# Fitting a minibinder to a CheX-like domain

How does a small protein hold on to a site that is part greasy, part polar and part bare backbone? Hydrocarbon side chains need snug cover, while polar groups give up their water most readily when offered another partner. Our target, a chemotaxis phosphatase CheX-like domain-containing protein from Clostridium, poses this problem where a helix lies beside β-strands.

The target sequence: MKAEIVNCFVNAFETTLKEKGGFDLSCKYKKAENYIEVSERVGIIIDLFGGSTIHGKVIITMDKEIAQKIIGFLMEGSTVEEIDQDAASALGEYANWITASAATQVQEYGESISNFKVDIEANLDKSGEKISCDGDMPFLSLGYLVDNDDIELSMAIA

The starting minibinder: MDEKIEYVTEDGVTLEFVKEGDEVVFKAYDEDGEEILEEDLETDEDIKIAGLKKLWDVIFHLLAR

The binder's first strand pairs with the target's backbone at Ala32, while its helix lies across the target's Met1, Val6, Pro138, Leu140 and Leu142. Each variant is compared with the parent, the best design so far, and all mutations are in the binder. Every structure and binding effect here is computed and would need checking by experiment.

## Y7W

What does a larger aromatic do on the first strand? Y7W is predicted to be deleterious. Tyr7 rests against the target's Ala32, Glu33 and Asn34 and hydrogen bonds to Asn34. Tryptophan lacks that hydroxyl, but the variant has no reliable docked structure, so the cause is uncertain.

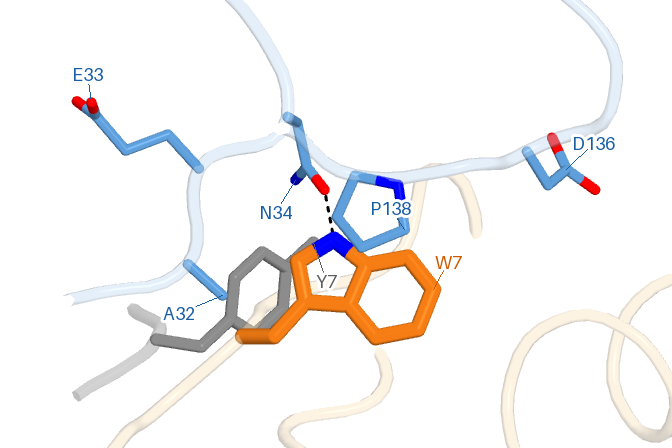
Y7W beside target Ala32, Glu33, Asn34, Asp136 and Pro138, with the old side chain gray, the new one orange and target residues blue. Only one of the repeated predictions is pictured each time, with dashes for its possible hydrogen bonds; the text follows the consensus of the predictions, so the two can differ.

## D2N/L63Y

How does an amide in the N-terminal loop pair with an aromatic late in the helix? With D2N/L63Y, the modelled interface deteriorates sharply. Asp2 only grazes the target's Lys28 and Lys30, and Leu63 grazes Lys30. The variant's placement is uncertain, and either lost charge or added bulk could be responsible.

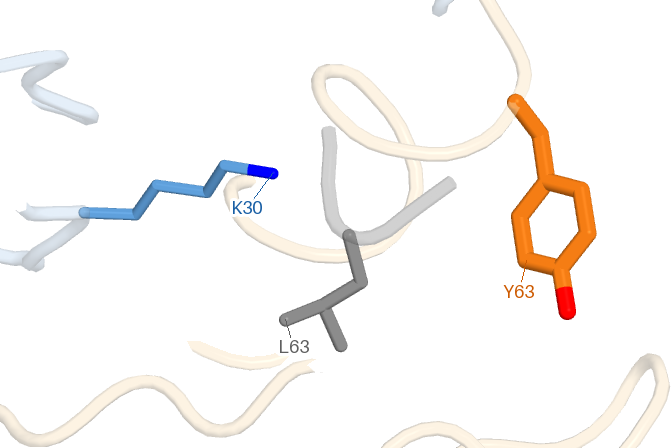
L63Y near target Lys30, with the variant laid onto the parent's pose.

## D2R/H61A

What about reversing that loop charge and trimming a helix side chain? D2R/H61A is expected to enhance affinity and becomes the parent. Arg2 finds no lasting partner. His61 packs against the target's Ala3, whereas Ala61 just brushes Ala3 and Asn7. Removing a bulky polar ring may help the helix settle, but neither mutation can be credited separately.

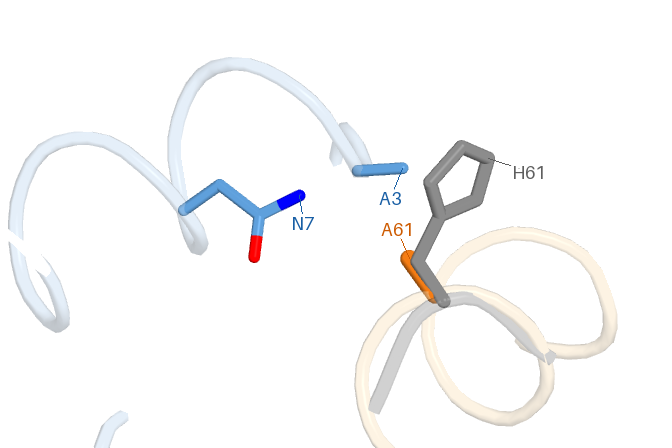
H61A beside target Ala3 and Asn7.

## K48N/L62I

How does the helix take an amide and a β-branched residue? K48N/L62I brings a large predicted loss. Where Lys48 skims the target's Asn34, Asn48 hydrogen bonds to it and to the Asp136 backbone. Ile62 keeps leucine's contacts with target Val6, Leu140 and Leu142 and its backbone bond to Lys30. These contacts don't explain the loss, though isoleucine generally suits helices less well.

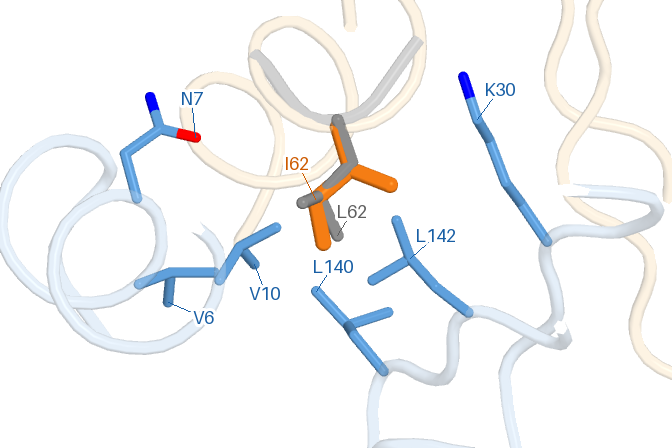
L62I among target Val6, Asn7, Val10, Lys30, Leu140 and Leu142.

## K48Y/V58F

Do aromatic rings suit the helix? K48Y/V58F is predicted to diminish binding severely, and no dependable complex emerges. In the parent, Lys48 is peripheral, while Val58 nestles among the target's Met1, Lys2, Ala3, Val6 and Leu140. Phenylalanine may overfill that space, although Tyr48 could also be at fault.

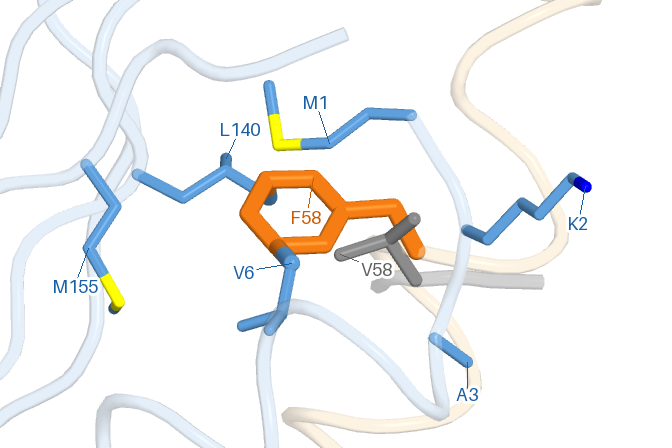
V58F among target Met1, Lys2, Ala3, Val6, Leu140 and Met155.

## E3Y

What happens when a loop acid turns aromatic? The predicted loss from E3Y is large. Glu3 forms a salt bridge with the target's Lys30, which uncharged tyrosine cannot reproduce, and the binder's position becomes uncertain.

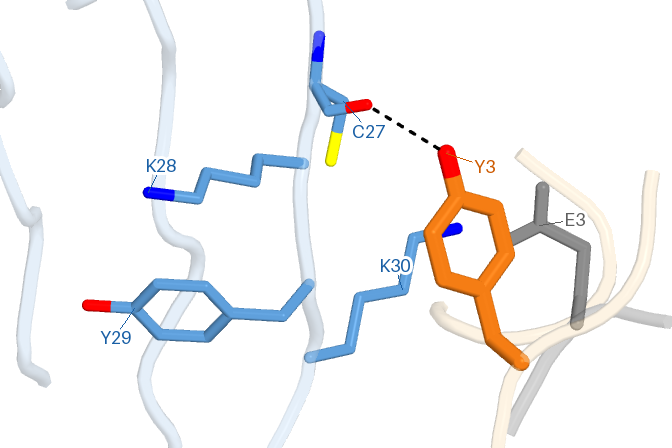
E3Y near target Cys27, Lys28, Tyr29 and Lys30.

## E3D

And if that acid is shortened instead? The modelled interface improves with E3D, which is carried forward. Asp3 keeps the salt bridge to the target's Lys30 and also packs against it. A shorter, less flexible side chain may hold the charge in place at lower cost.

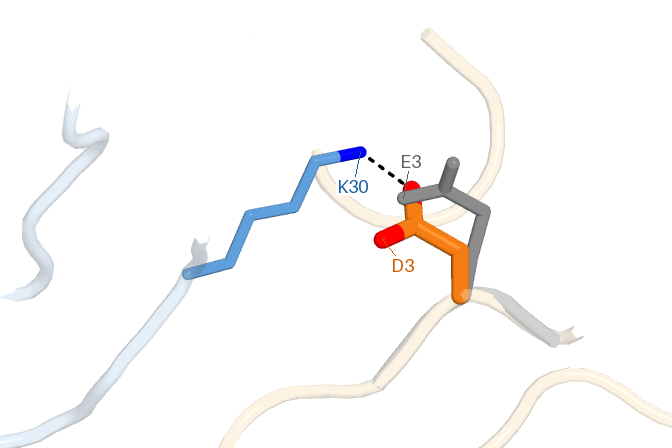
E3D beside target Lys30.

## Y7I/L52Y

What if the strand gives up a ring and the helix gains one? Y7I/L52Y is expected to reduce affinity greatly. Isoleucine cannot make Tyr7's hydrogen bond to the target's Asn34, and tyrosine may crowd target Pro138, where Leu52 packs. Without a trustworthy structure, both explanations are tentative.

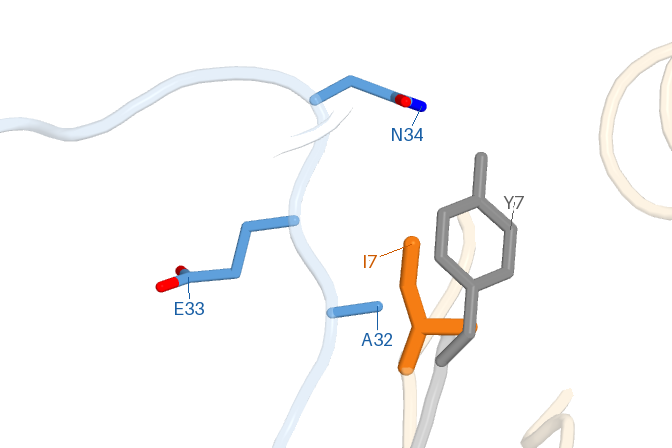
Y7I beside target Ala32, Glu33 and Asn34.

## R2A/Y7W

How does the strand's tryptophan fare alongside an alanine in the loop? R2A/Y7W is predicted to boost binding and becomes the parent. Unlike the unengaged Arg2, Ala2 tucks against the target's Cys27, Tyr29 and Lys30, with a backbone hydrogen bond to Lys30. Trp7 loses the hydrogen bond to target Asn34 but spreads over Ala32, Glu33, Asn34 and Pro138.

Elsewhere, the binder's Leu52 now meets target Ala32, and Asp3 loses its salt bridge. Since Y7W alone is a predicted loss in the starting design, either tryptophan's value depends on its surroundings or Ala2 outweighs its cost.

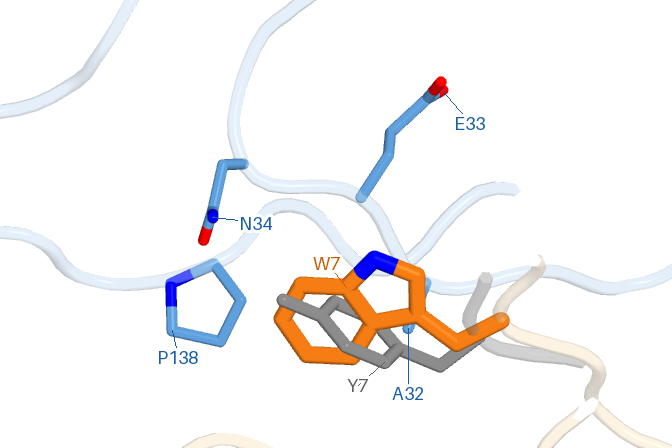
Y7W against target Ala32, Glu33, Asn34 and Pro138.

## K4P

What does stiffening the N-terminal loop do? K4P is predicted to be deleterious. Lysine and proline alike only graze the target's Lys30. The binder's Ile59 gains packing on target Leu140 and its Leu63 a backbone bond to Lys30, but Ala2 loses its own. Proline may restrict the loop's approach.

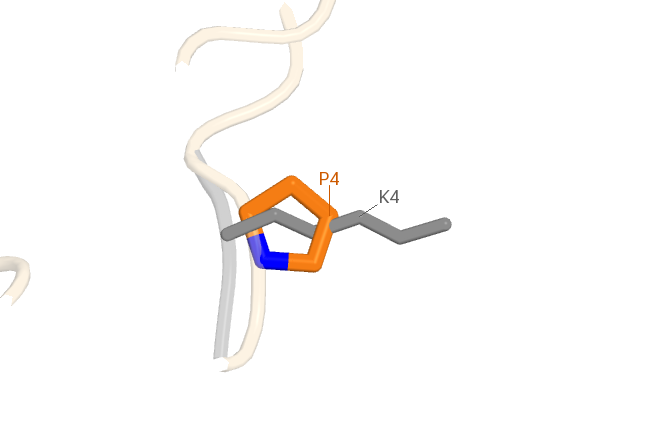
K4P, with no target residue close enough to draw.

## D3L

Does a hydrocarbon suit the loop's third position? D3L is expected to reduce affinity substantially. Neither Asp3 in this parent nor Leu3 holds a steady contact, so contacts don't explain it. The acid may still matter for loop shape or for longer-range attraction to the target's lysines.

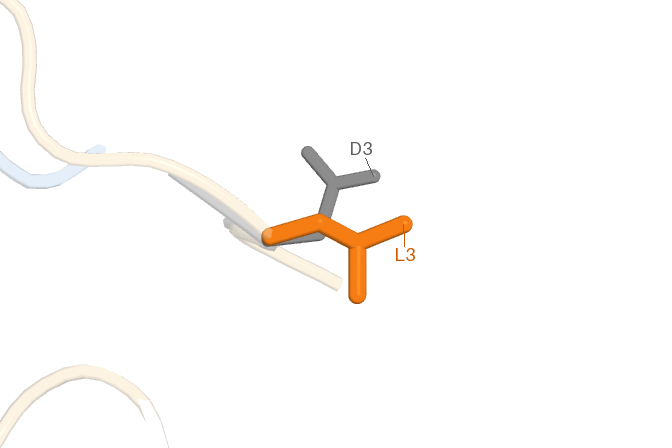
D3L, with no target residue close enough to draw.

## D40Q

What about an acid-to-amide swap in a later loop? Under D40Q, the modelled interface deteriorates badly and the docking becomes unreliable. Asp40 has no persistent target contact, so any role is probably indirect, perhaps in supporting the binder's fold.

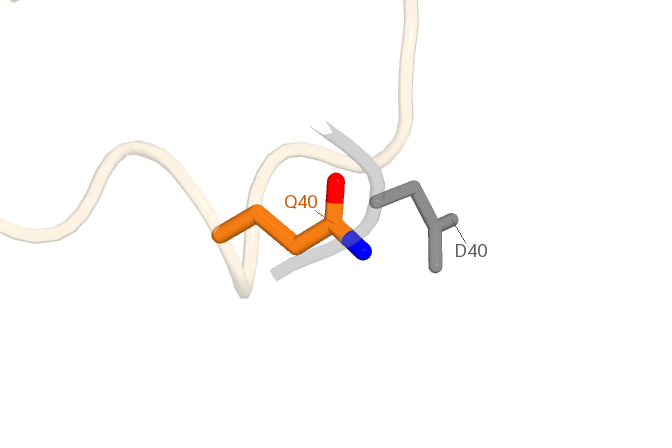
D40Q laid onto the parent's pose, with no target residue close enough to draw.

## V18T/D57P

How does a hydroxyl in the second strand combine with a proline in the helix? V18T/D57P is predicted to be neutral, so the parent stays. Position 18 remains unengaged, Pro57 brushes the target's Ala3 as Asp57 does, and the binder's Ile59 picks up target Leu140. Proline usually disturbs helices, yet this pair shows no net penalty.

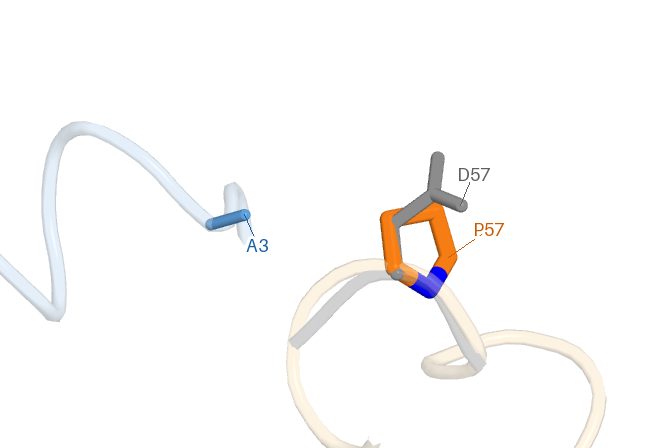
D57P near target Ala3.

## T43D

What does an acid do at the start of the helix? T43D leaves predicted binding essentially unchanged and is not kept. Neither side chain engages the target, and both are commonly comfortable at a helix's beginning.

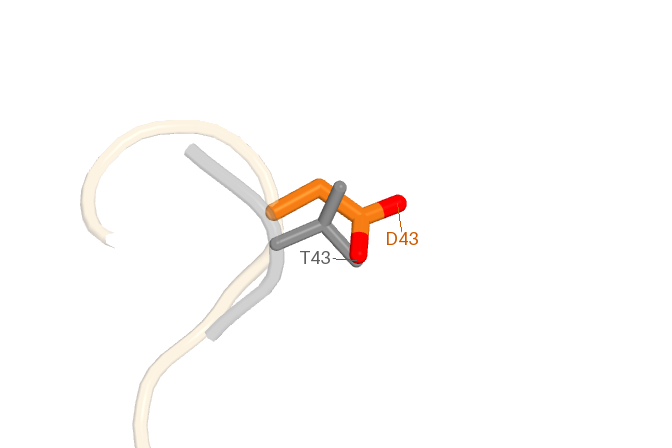
T43D, with no target residue close enough to draw.

## D40Q/I47N

How does the loop glutamine behave with an asparagine in the helix? D40Q/I47N gives a heavy predicted loss and no dependable complex. Neither Asp40 nor Ile47 steadily touches the target. D40Q alone also carries a large predicted loss, so little can be concluded about Asn47.

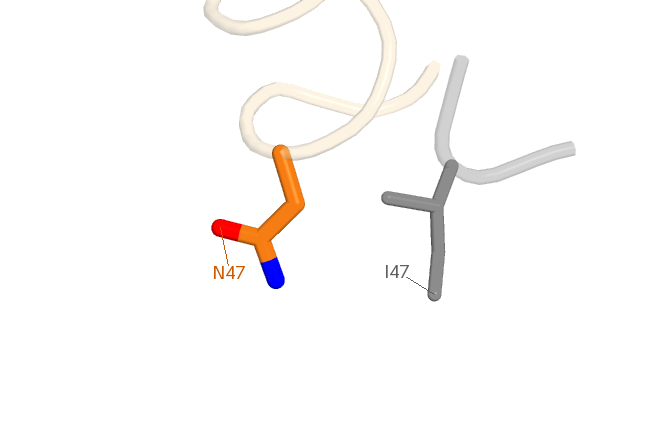
I47N laid onto the parent's pose, with no target residue close enough to draw.

## D3L/K4P

What do leucine and proline do together in the N-terminal loop? D3L/K4P is predicted to be strongly deleterious, in line with each mutation's separate effect. The parent's Asp3 and Lys4 have little direct hold on the target, yet the variant cannot be placed reliably, suggesting that the loop's shape or charge matters.

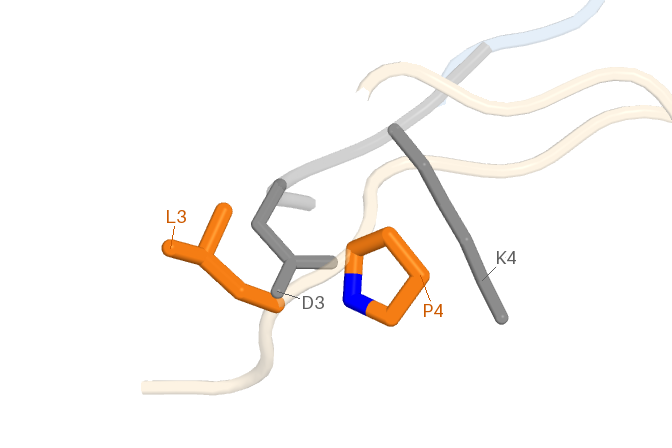
D3L/K4P laid onto the parent's pose, with no target residue close enough to draw.

## G51R

What if a helix glycine grows a long, charged side chain? G51R is predicted to be neutral and is not adopted. Gly51 makes no steady contact, whereas Arg51 hydrogen bonds to the target's Asn34 and the Asp136 backbone. The cost of ordering and desolvating arginine may cancel those bonds.

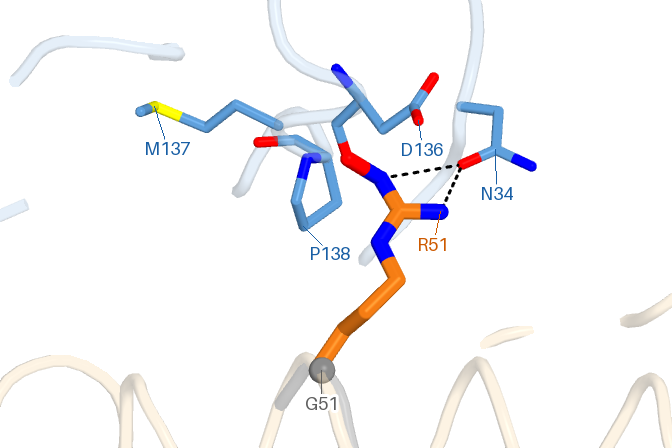
G51R near target Asn34, Asp136, Met137 and Pro138.

## What this target wants

The best design is the R2A/Y7W variant. It differs from the start by D2A/E3D/Y7W/H61A, a large predicted gain overall.

Its sequence: MADKIEWVTEDGVTLEFVKEGDEVVFKAYDEDGEEILEEDLETDEDIKIAGLKKLWDVIFALLAR

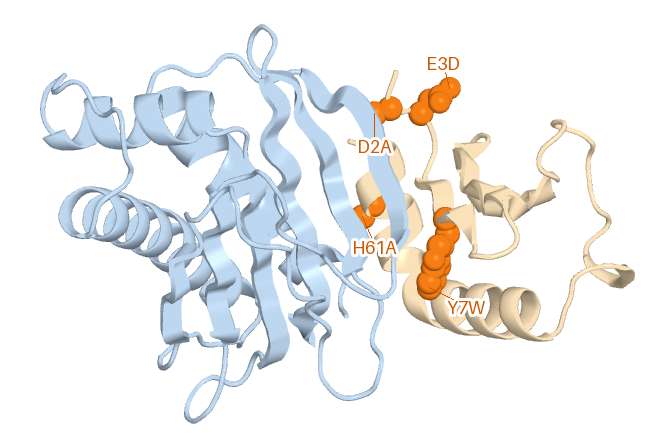
The final complex, with the target pale blue, the binder pale orange and side chains that differ from the start as orange spheres.

Along the target's strand, the predictions favor a small residue at binder position 2, an acid at 3, preferably aspartate, and an aromatic at 7, where tryptophan is favored only in company with Ala2. The binder's Ile5 packs on target Lys30 and Lys31, and its Glu6 backbone pairs with Lys30 and Ala32.

On the helix, they favor keeping the aliphatic Leu52, Leu55, Val58 and Leu62, which together cover the target's Met1, Val6, Ala32, Pro138, Leu140 and Leu142. Alanine appears sufficient at binder position 61. At the tip, Arg65 hydrogen bonds to target Asn7 and Asn11 and forms a salt bridge with Glu14.

The predictions argue against tyrosine or leucine at binder position 3, proline at 4 and glutamine at 40. Aromatics on the helix's contact face also look unfavorable, though they appear only in double mutants. Extra hydrogen bonds to the target's Asn34 and Asp136 bring no predicted gain in either variant that makes them.